# Mutations in an antibody Fv against a Patescibacteria four-helix bundle protein

The binder covered a largely helical surface of its target, a four-helix bundle protein from the Patescibacteria group. On this surface a helix near the N terminus met one from the far end of the chain, forming a patch of isoleucine and methionine side chains bordered by charged and polar residues.

Target sequence: MQSFKELIVWQRAMELVREVYKASAKLPNTEMYGLTNQMRRCAVSIPSNIAEGRKRGTQRDFTQFLRIADGSAAELETQILLACDLYQVKEFERSKELLSEVQKMLGAIIRTFSLQAASYKLPARKKQHA

Starting Fv sequence: VH: QVQLQESGPGLVKPSETLSLTCTVSGFGGSYIKYHWVRQAPGKGLEWLGVIDHSGNTNYNTPFTSRLTISVDTSKNQFSLKLSSVTAADTAVYYCARSRLNALAHWGQGTLVTVSS VL: EIVLTQSPDFQSVTPKEKVTITCRASQSLLLDLHWYQQKPDQSPKLLIKHAFISVSGIPSRFSGSGSGTDFTLTINSLEAEDAATYYCQQGTGGLYTFGQGTKLEIK

Computed backbone of the complex, before any changes:
């Protein structure tokens, strides 16, 4: 398998982390251990799970870790919306764009691997090719 | 805005070296790469090679012995040299810039004719 | 080398019809497949990146889909200005290839 560093979804997720750190720095210091901390942990979790899944070496494990990354992306989306709603900050627009792209990429890959896994059936059934 | 423009001679004699320069509005960093792509008259797009701002290159396999791509960040330029040209090298040559493997920005192209 | 094979090579189409162009890769790609439009005497223009991501300034009638080895560019309601040659492209492993092209012509 290719190194996780060559994956487009990982590279985009790394860019998302950098933007979340930049944007969340604009939140009040009272959120340092609250919303800011939560957002940064969720953002880091996305590329971390992509990398861990790739290193596990099987498509099944990779898909499972991509689902975990996708869950973290949804959690981060919620936190960004809360930050924007509570504090009317505009610094998250680039983060929202990158997050949306990462979510679409994760969804596409997960769906592809789910369809490939479903094509592996008992011998009495016609097998599908990827 | 990102801008690229090819320059160089439009006519090159057989067996000589084709030399082109692409002037860019600025060099990017992470995941940004700079390409040469050509298109022979009436034919499809053919990728020649790529370079990043640090000078790391990859070349299309048929061209590895004849092709050199280089970068000069102080001049905002990257260059192509293709040695030992023949009539088969007659083409429009494009420079382009990619991000995450998608070539979003292209020069206008320059026709290079290899003829005696 | 990853070979990209487009289908069809040529298609004559009627305005307002849905047009589908396919690109098949010789190896499984994740999302590293991009679509370009090229009109005569013009540079290629990126339409769709990373299989399905829309590019700013491109009409919404253009969409991309696909997974594994099979990718599709769709034009949902063809306009006369869409007559052009279309290319798919990948860059997996730092080596880039283009498909052979699909020429669309208006009836």

All structures and changes in binding were computed, and none was measured. Numbering runs sequentially along each chain and follows no antibody scheme. Binder residues are marked VH or VL, and unmarked residues belong to the target.

In the starting model, VL covered Ile8, Met105 and Ile109 and extended to Lys104, Thr112 and Phe113, while VH met Gln11, Arg12 and Glu15. Each round mutated the working design, meaning the best variant so far, and was compared with it.

## Round 1: VL p.Leu31Val

VL Leu31, in CDR-L1, rested against Met105 and Ile109. Replacing it with valine sent predicted binding sharply up, and the variant became the working design.

Valine kept both contacts. Elsewhere, VH Tyr31 reached Glu15 and VH Asn101 reached Ile8. The shorter, β-branched side chain probably fitted the hydrophobic patch more easily, which may have let the Fv settle closer.

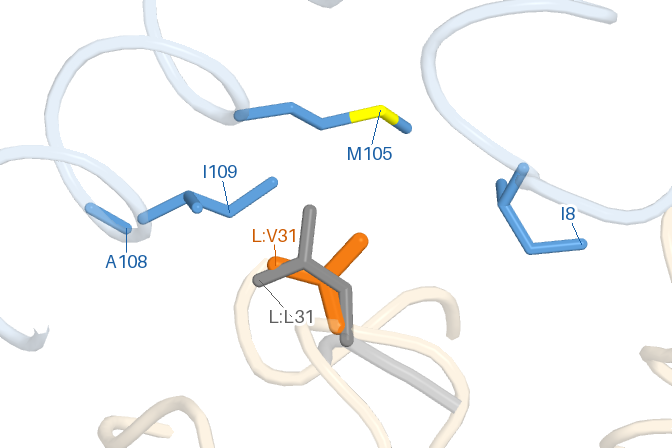
VL p.Leu31Val beside Ile8, Met105 and Ile109, with the old side chain in gray, the new one in orange and target residues in blue. These views use one predicted model apiece and draw its polar contacts as dashes; the text counts only contacts that most of the models share.

## Round 2: VL p.Phe52Val

VL Phe52, in CDR-L2, lay across Lys104, Met105 and Ala108. For the valine variant, the computed affinity improved, and the mutation was carried forward.

Valine touched Lys104 and Ala108 but not Met105. The framework residue VL Lys49 gained a salt bridge to Glu101, while VH Asn101 left Ile8. Removing the ring may have relieved crowding against the helix and allowed the charged pair to meet.

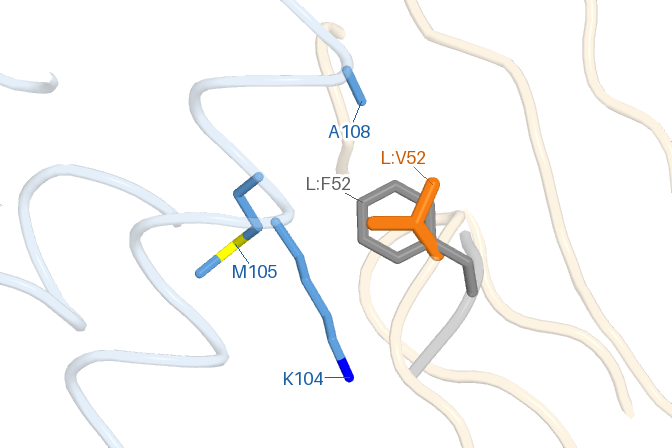
VL p.Phe52Val with the target's Lys104, Met105 and Ala108.

## Round 3: VL p.Val31Asn

VL Val31, in contact with Met105 and Ile109, was changed to asparagine. The variant was predicted to engage the target less strongly than the working design did, and valine stayed.

Asparagine retained both contacts and formed a hydrogen bond to the Met105 backbone. However, VL Val52 left Ala108, and the framework residue VL Ser67 lost its hydrogen bonds to Thr112 and the Ala108 backbone. One new bond apparently could not repay these losses and the cost of burying a polar amide.

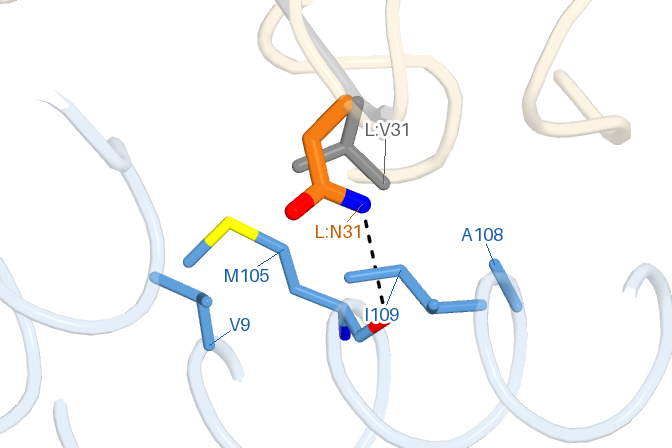
VL p.Val31Asn among Val9, Met105, Ala108 and Ile109 of the target.

## Round 4: VL p.His50Val + VL p.Val52Tyr + VL p.Gly93His

In CDR-L2, VL His50 touched Ile8 and Met105, and VL Val52 touched Lys104 and Ala108. VL Gly93, in CDR-L3, had no consistent partner. When they became valine, tyrosine and histidine, respectively, the Fv was expected to bind far worse, and the combination was dropped.

The variant could not be placed reliably on the target, so its contacts offered no explanation. Lost packing at VL position 50 and renewed bulk at VL position 52 were plausible causes, but the three effects could not be separated.

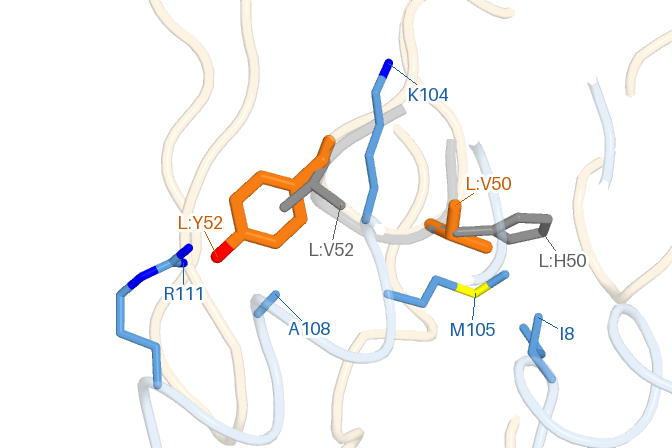
VL p.Val52Tyr + VL p.His50Val near the target's Ile8, Lys104, Met105 and Ala108.

## Round 5: VH p.Tyr31Asn

VH Tyr31, in CDR-H1, leaned on Gln11. Against the working design, asparagine here was predicted to leave binding about unchanged, and tyrosine was retained.

Asparagine only grazed Gln11 and Glu15. Since the ring could be removed at little cost, its contact probably contributed little.

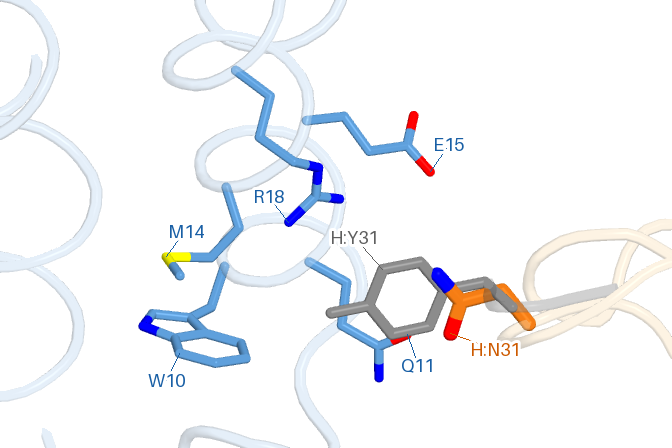
VH p.Tyr31Asn facing Trp10, Gln11, Met14 and Glu15 of the target.

## Round 6: VH p.Tyr31Pro

The same tyrosine, still against Gln11, was next replaced by proline. Modelled affinity was roughly maintained, and the working design did not change.

Proline made only a glancing contact with Gln11, and VL Val52 lost touch with Ala108. Tolerance of both an amide and a backbone-constraining residue suggested that VH position 31 was peripheral.

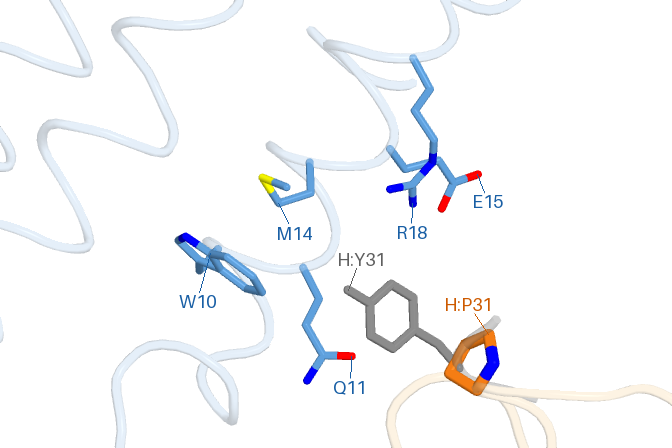
VH p.Tyr31Pro alongside the target's Gln11, Met14, Glu15 and Arg18.

## Round 7: VL p.Ile53Lys

VL Ile53, in CDR-L2, sat against Glu101 and Lys104. With lysine in its place, predicted binding went steeply down, and the mutation was set aside.

No dependable bound arrangement emerged, leaving the cause uncertain. Although lysine could in principle pair with Glu101, it would also bring a positive charge near Lys104 and remove a branched hydrophobic surface.

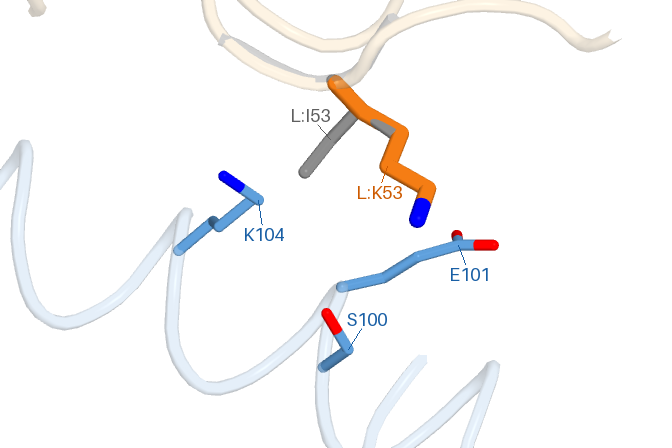
VL p.Ile53Lys with Ser100, Glu101 and Lys104 of the target.

## Round 8: VH p.Tyr31Gln + VH p.Leu100Ile + VL p.Ile53Tyr

VH Tyr31 touched Gln11, VH Leu100 in CDR-H3 touched Gln11 and Arg12, and VL Ile53 touched Glu101 and Lys104. For the variant carrying glutamine, isoleucine and tyrosine at these respective sites, computed affinity declined greatly. None of the mutations was kept.

VH Gln31 brushed Gln11 and Glu15, and VH Ile100 met Ile8 and Gln11 but not Arg12. VL Tyr53 lay on Ser100 and Glu101, away from Lys104, while VL Val52 traded Ala108 for Met105. Given the earlier tolerance at VH position 31, the other two mutations were likelier causes, though neither was tested alone.

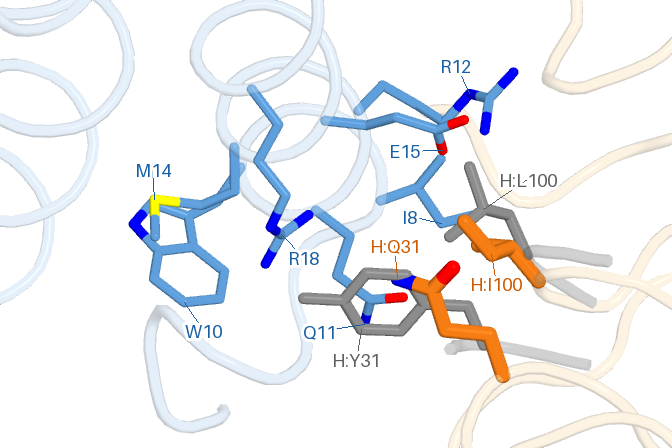
VH p.Leu100Ile + VH p.Tyr31Gln beside the target's Ile8, Gln11, Arg12 and Glu15.

## Round 9: VH p.His53Glu + VH p.Leu100Tyr + VL p.Val31Ile

VH His53, in CDR-H2, made no lasting contact and was changed to glutamate. VH Leu100, on Gln11 and Arg12, became tyrosine, and VL Val31, on Met105 and Ile109, became isoleucine. This variant was predicted to engage the target more strongly than the working design did, and all three mutations were carried forward.

VH Tyr100 kept the contacts of leucine and extended to Glu15, adding both packing and a hydrogen bond. VL Ile31 added Ile8, whereas VH Glu53 found no stable partner. VH Arg99 also no longer lay close to the similarly charged Arg12. Wider packing, the new bond or reduced repulsion could each have helped, and this round alone could not apportion the gain.

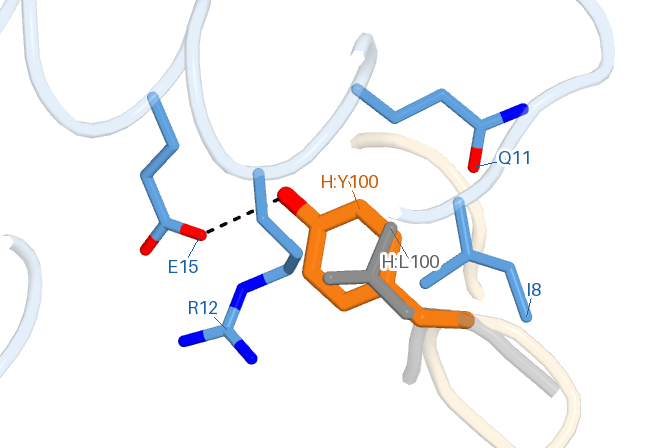
VH p.Leu100Tyr with Ile8, Gln11, Arg12 and Glu15 of the target.

## Round 10: VL p.Val52Trp

VL Val52 still contacted Lys104 and Ala108. When it was changed to tryptophan, the Fv was expected to bind far worse, so valine remained.

The model gave no trustworthy placement from which to read contacts. Together with the advantage of valine over phenylalanine, however, the result suggested too little room for an aromatic ring. The tyrosine-containing variant of round 4 was consistent with this reading.

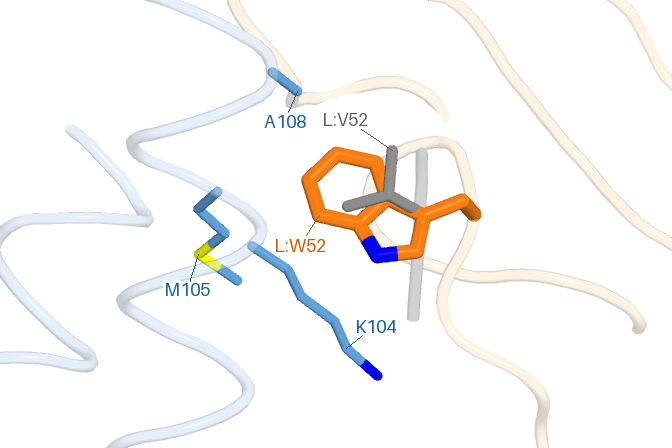
VL p.Val52Trp next to the target's Lys104, Met105 and Ala108.

## Round 11: VH p.Tyr100Asp

VH Tyr100 spanned Gln11, Arg12 and Glu15 and was hydrogen-bonded to the last. Aspartate here was predicted to leave the Fv a much poorer binder and was not adopted.

Aspartate touched Ile8 and formed a salt bridge with Arg12, but gave up Gln11 and Glu15. VH Arg99 again lay near Arg12, although VL Lys49 no longer did. The salt bridge apparently could not replace the broad packing of the ring, and a carboxylate may also have been disfavored near Glu15.

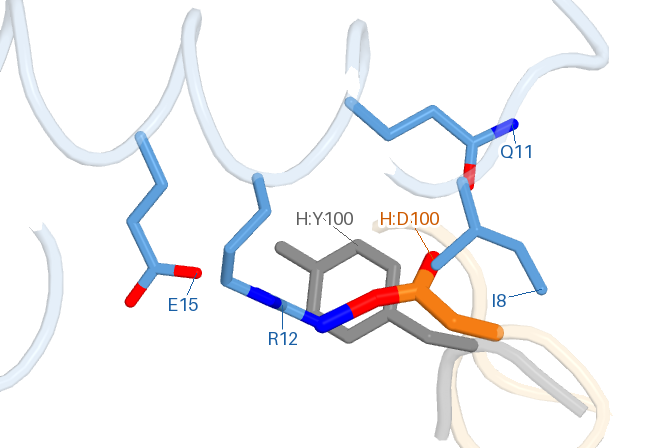
VH p.Tyr100Asp facing the target's Ile8, Gln11, Arg12 and Glu15.

## Round 12: VH p.Tyr100Leu

VH Tyr100, with the same three partners, was returned to leucine. Modelled affinity decreased relative to the working design, which kept its tyrosine.

Leucine held Gln11 and Arg12 but did not reach Glu15, and VH Arg99 was once more close to Arg12. This reversion isolated one mutation from round 9 and indicated that tyrosine had contributed to that gain. Leucine probably cost less than aspartate because it preserved some nonpolar packing along the helix.

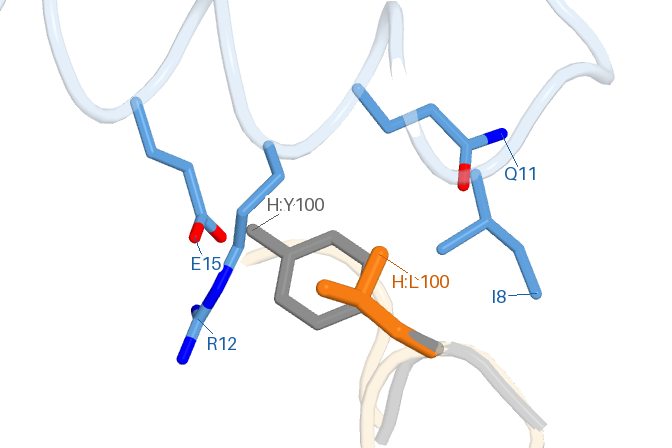
VH p.Tyr100Leu near Gln11, Arg12 and Glu15 of the target.

## Round 13: VL p.Ile31Val

VL Ile31 contacted Ile8, Met105 and Ile109. Returning it to valine left predicted binding essentially flat, and the working design retained isoleucine.

Valine lost Ile8 but kept the other two partners, while VL Val52 picked up Met105. The extra carbon of isoleucine therefore seemed to have mattered little in round 9.

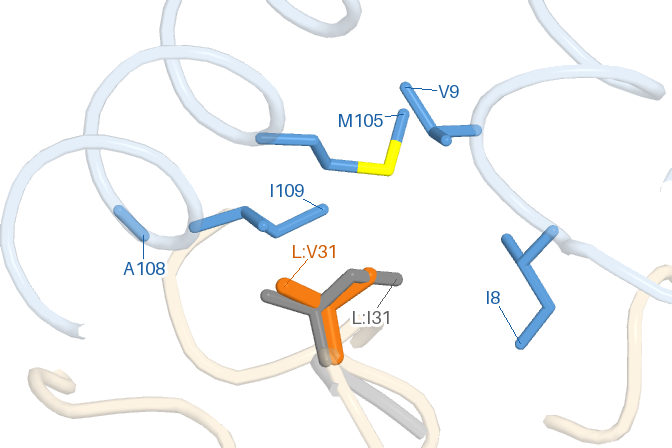
VL p.Ile31Val among the target's Ile8, Val9, Met105 and Ile109.

## Round 14: VL p.Ile31Tyr

VL Ile31, on the same three hydrophobic residues, was then replaced by tyrosine. For this variant, computed affinity declined sharply, and the mutation was discarded.

Tyrosine kept all three contacts, added Val9 and hydrogen-bonded to the backbone of Ile8 and Val9. Elsewhere, VL Ser67 lost its bond and packing with Ala108, VH Tyr100 lost its packing against Glu15, and VH Arg99 approached Arg12. The large ring seemed to gain local contacts by disturbing the fit of both chains.

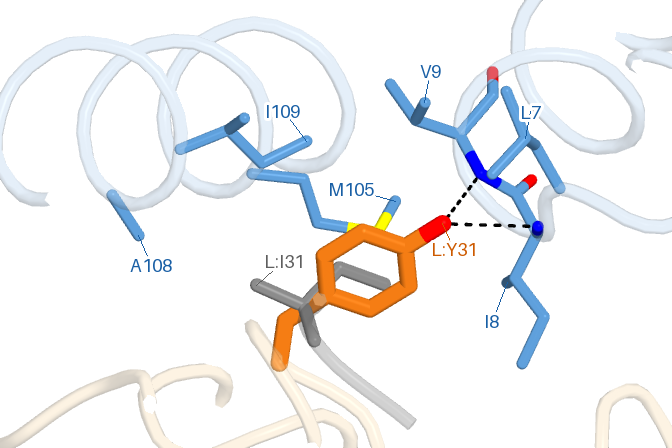
VL p.Ile31Tyr with Ile8, Val9, Met105, Ala108 and Ile109 of the target.

## Round 15: VL p.Ile53Lys

Lysine was tried again at VL Ile53, which now touched Met105 as well as Glu101 and Lys104. With this mutation the Fv was expected to bind far worse, and isoleucine stayed.

This time contacts could be read. Lysine touched only Glu101, without forming a salt bridge. VH Tyr100 lost both its packing and its hydrogen bond with Glu15, while VL Lys49 moved away from Arg12. Isoleucine probably served by covering Met105 and the aliphatic stems of the two charged residues, a role poorly suited to a flexible cation.

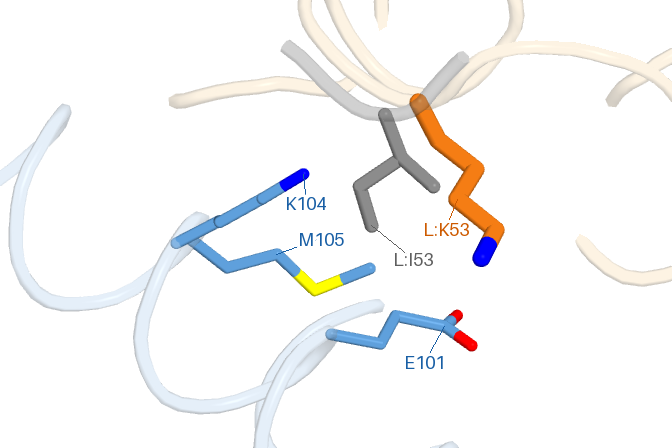
VL p.Ile53Lys beside the target's Glu101, Lys104 and Met105.

## The final design and the preferences of the target

The highest-ranked variant was that of round 9, which differed from the start by VH p.His53Glu + VH p.Leu100Tyr + VL p.Leu31Ile + VL p.Phe52Val. It was predicted to bind far better than the starting Fv, and its interface was modelled with confidence.

Final Fv sequence: VH: QVQLQESGPGLVKPSETLSLTCTVSGFGGSYIKYHWVRQAPGKGLEWLGVIDESGNTNYNTPFTSRLTISVDTSKNQFSLKLSSVTAADTAVYYCARSRYNALAHWGQGTLVTVSS VL: EIVLTQSPDFQSVTPKEKVTITCRASQSLLIDLHWYQQKPDQSPKLLIKHAVISVSGIPSRFSGSGSGTDFTLTINSLEAEDAATYYCQQGTGGLYTFGQGTKLEIK

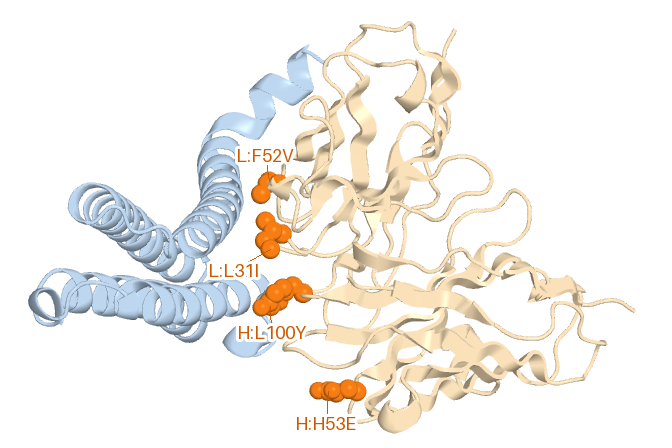
The final complex, with the target in pale blue, the binder in pale orange and the side chains that differ from the start as orange spheres.

The predictions favored compact hydrophobic residues at three VL positions. VL position 31, over Met105 and Ile109, did about equally well with the β-branched valine and isoleucine, and less well with leucine, asparagine or tyrosine. VL position 52 preferred valine to an aromatic ring against Lys104 and Ala108. VL position 53 did best with isoleucine, with lysine strongly disfavored in two backgrounds.

On the polar side of the site, the predictions favored tyrosine at VH position 100, where it could lie along Gln11 and Arg12 and bond to Glu15. VH position 31 was permissive, and the effect of VH Glu53 was never isolated. The final model also contained salt bridges from VH Arg99 to Glu15 and from VL Lys49 to Glu101, packing by VL His50 on Ile8 and Met105, and hydrogen bonds from VL Ser67, although none of these residues was mutated alone.

Overall, the predictions favored a close fit across both helices. They weighed against bulky or polar side chains on the hydrophobic patch, and against any local hydrogen bond or salt bridge gained at the expense of the surrounding contacts.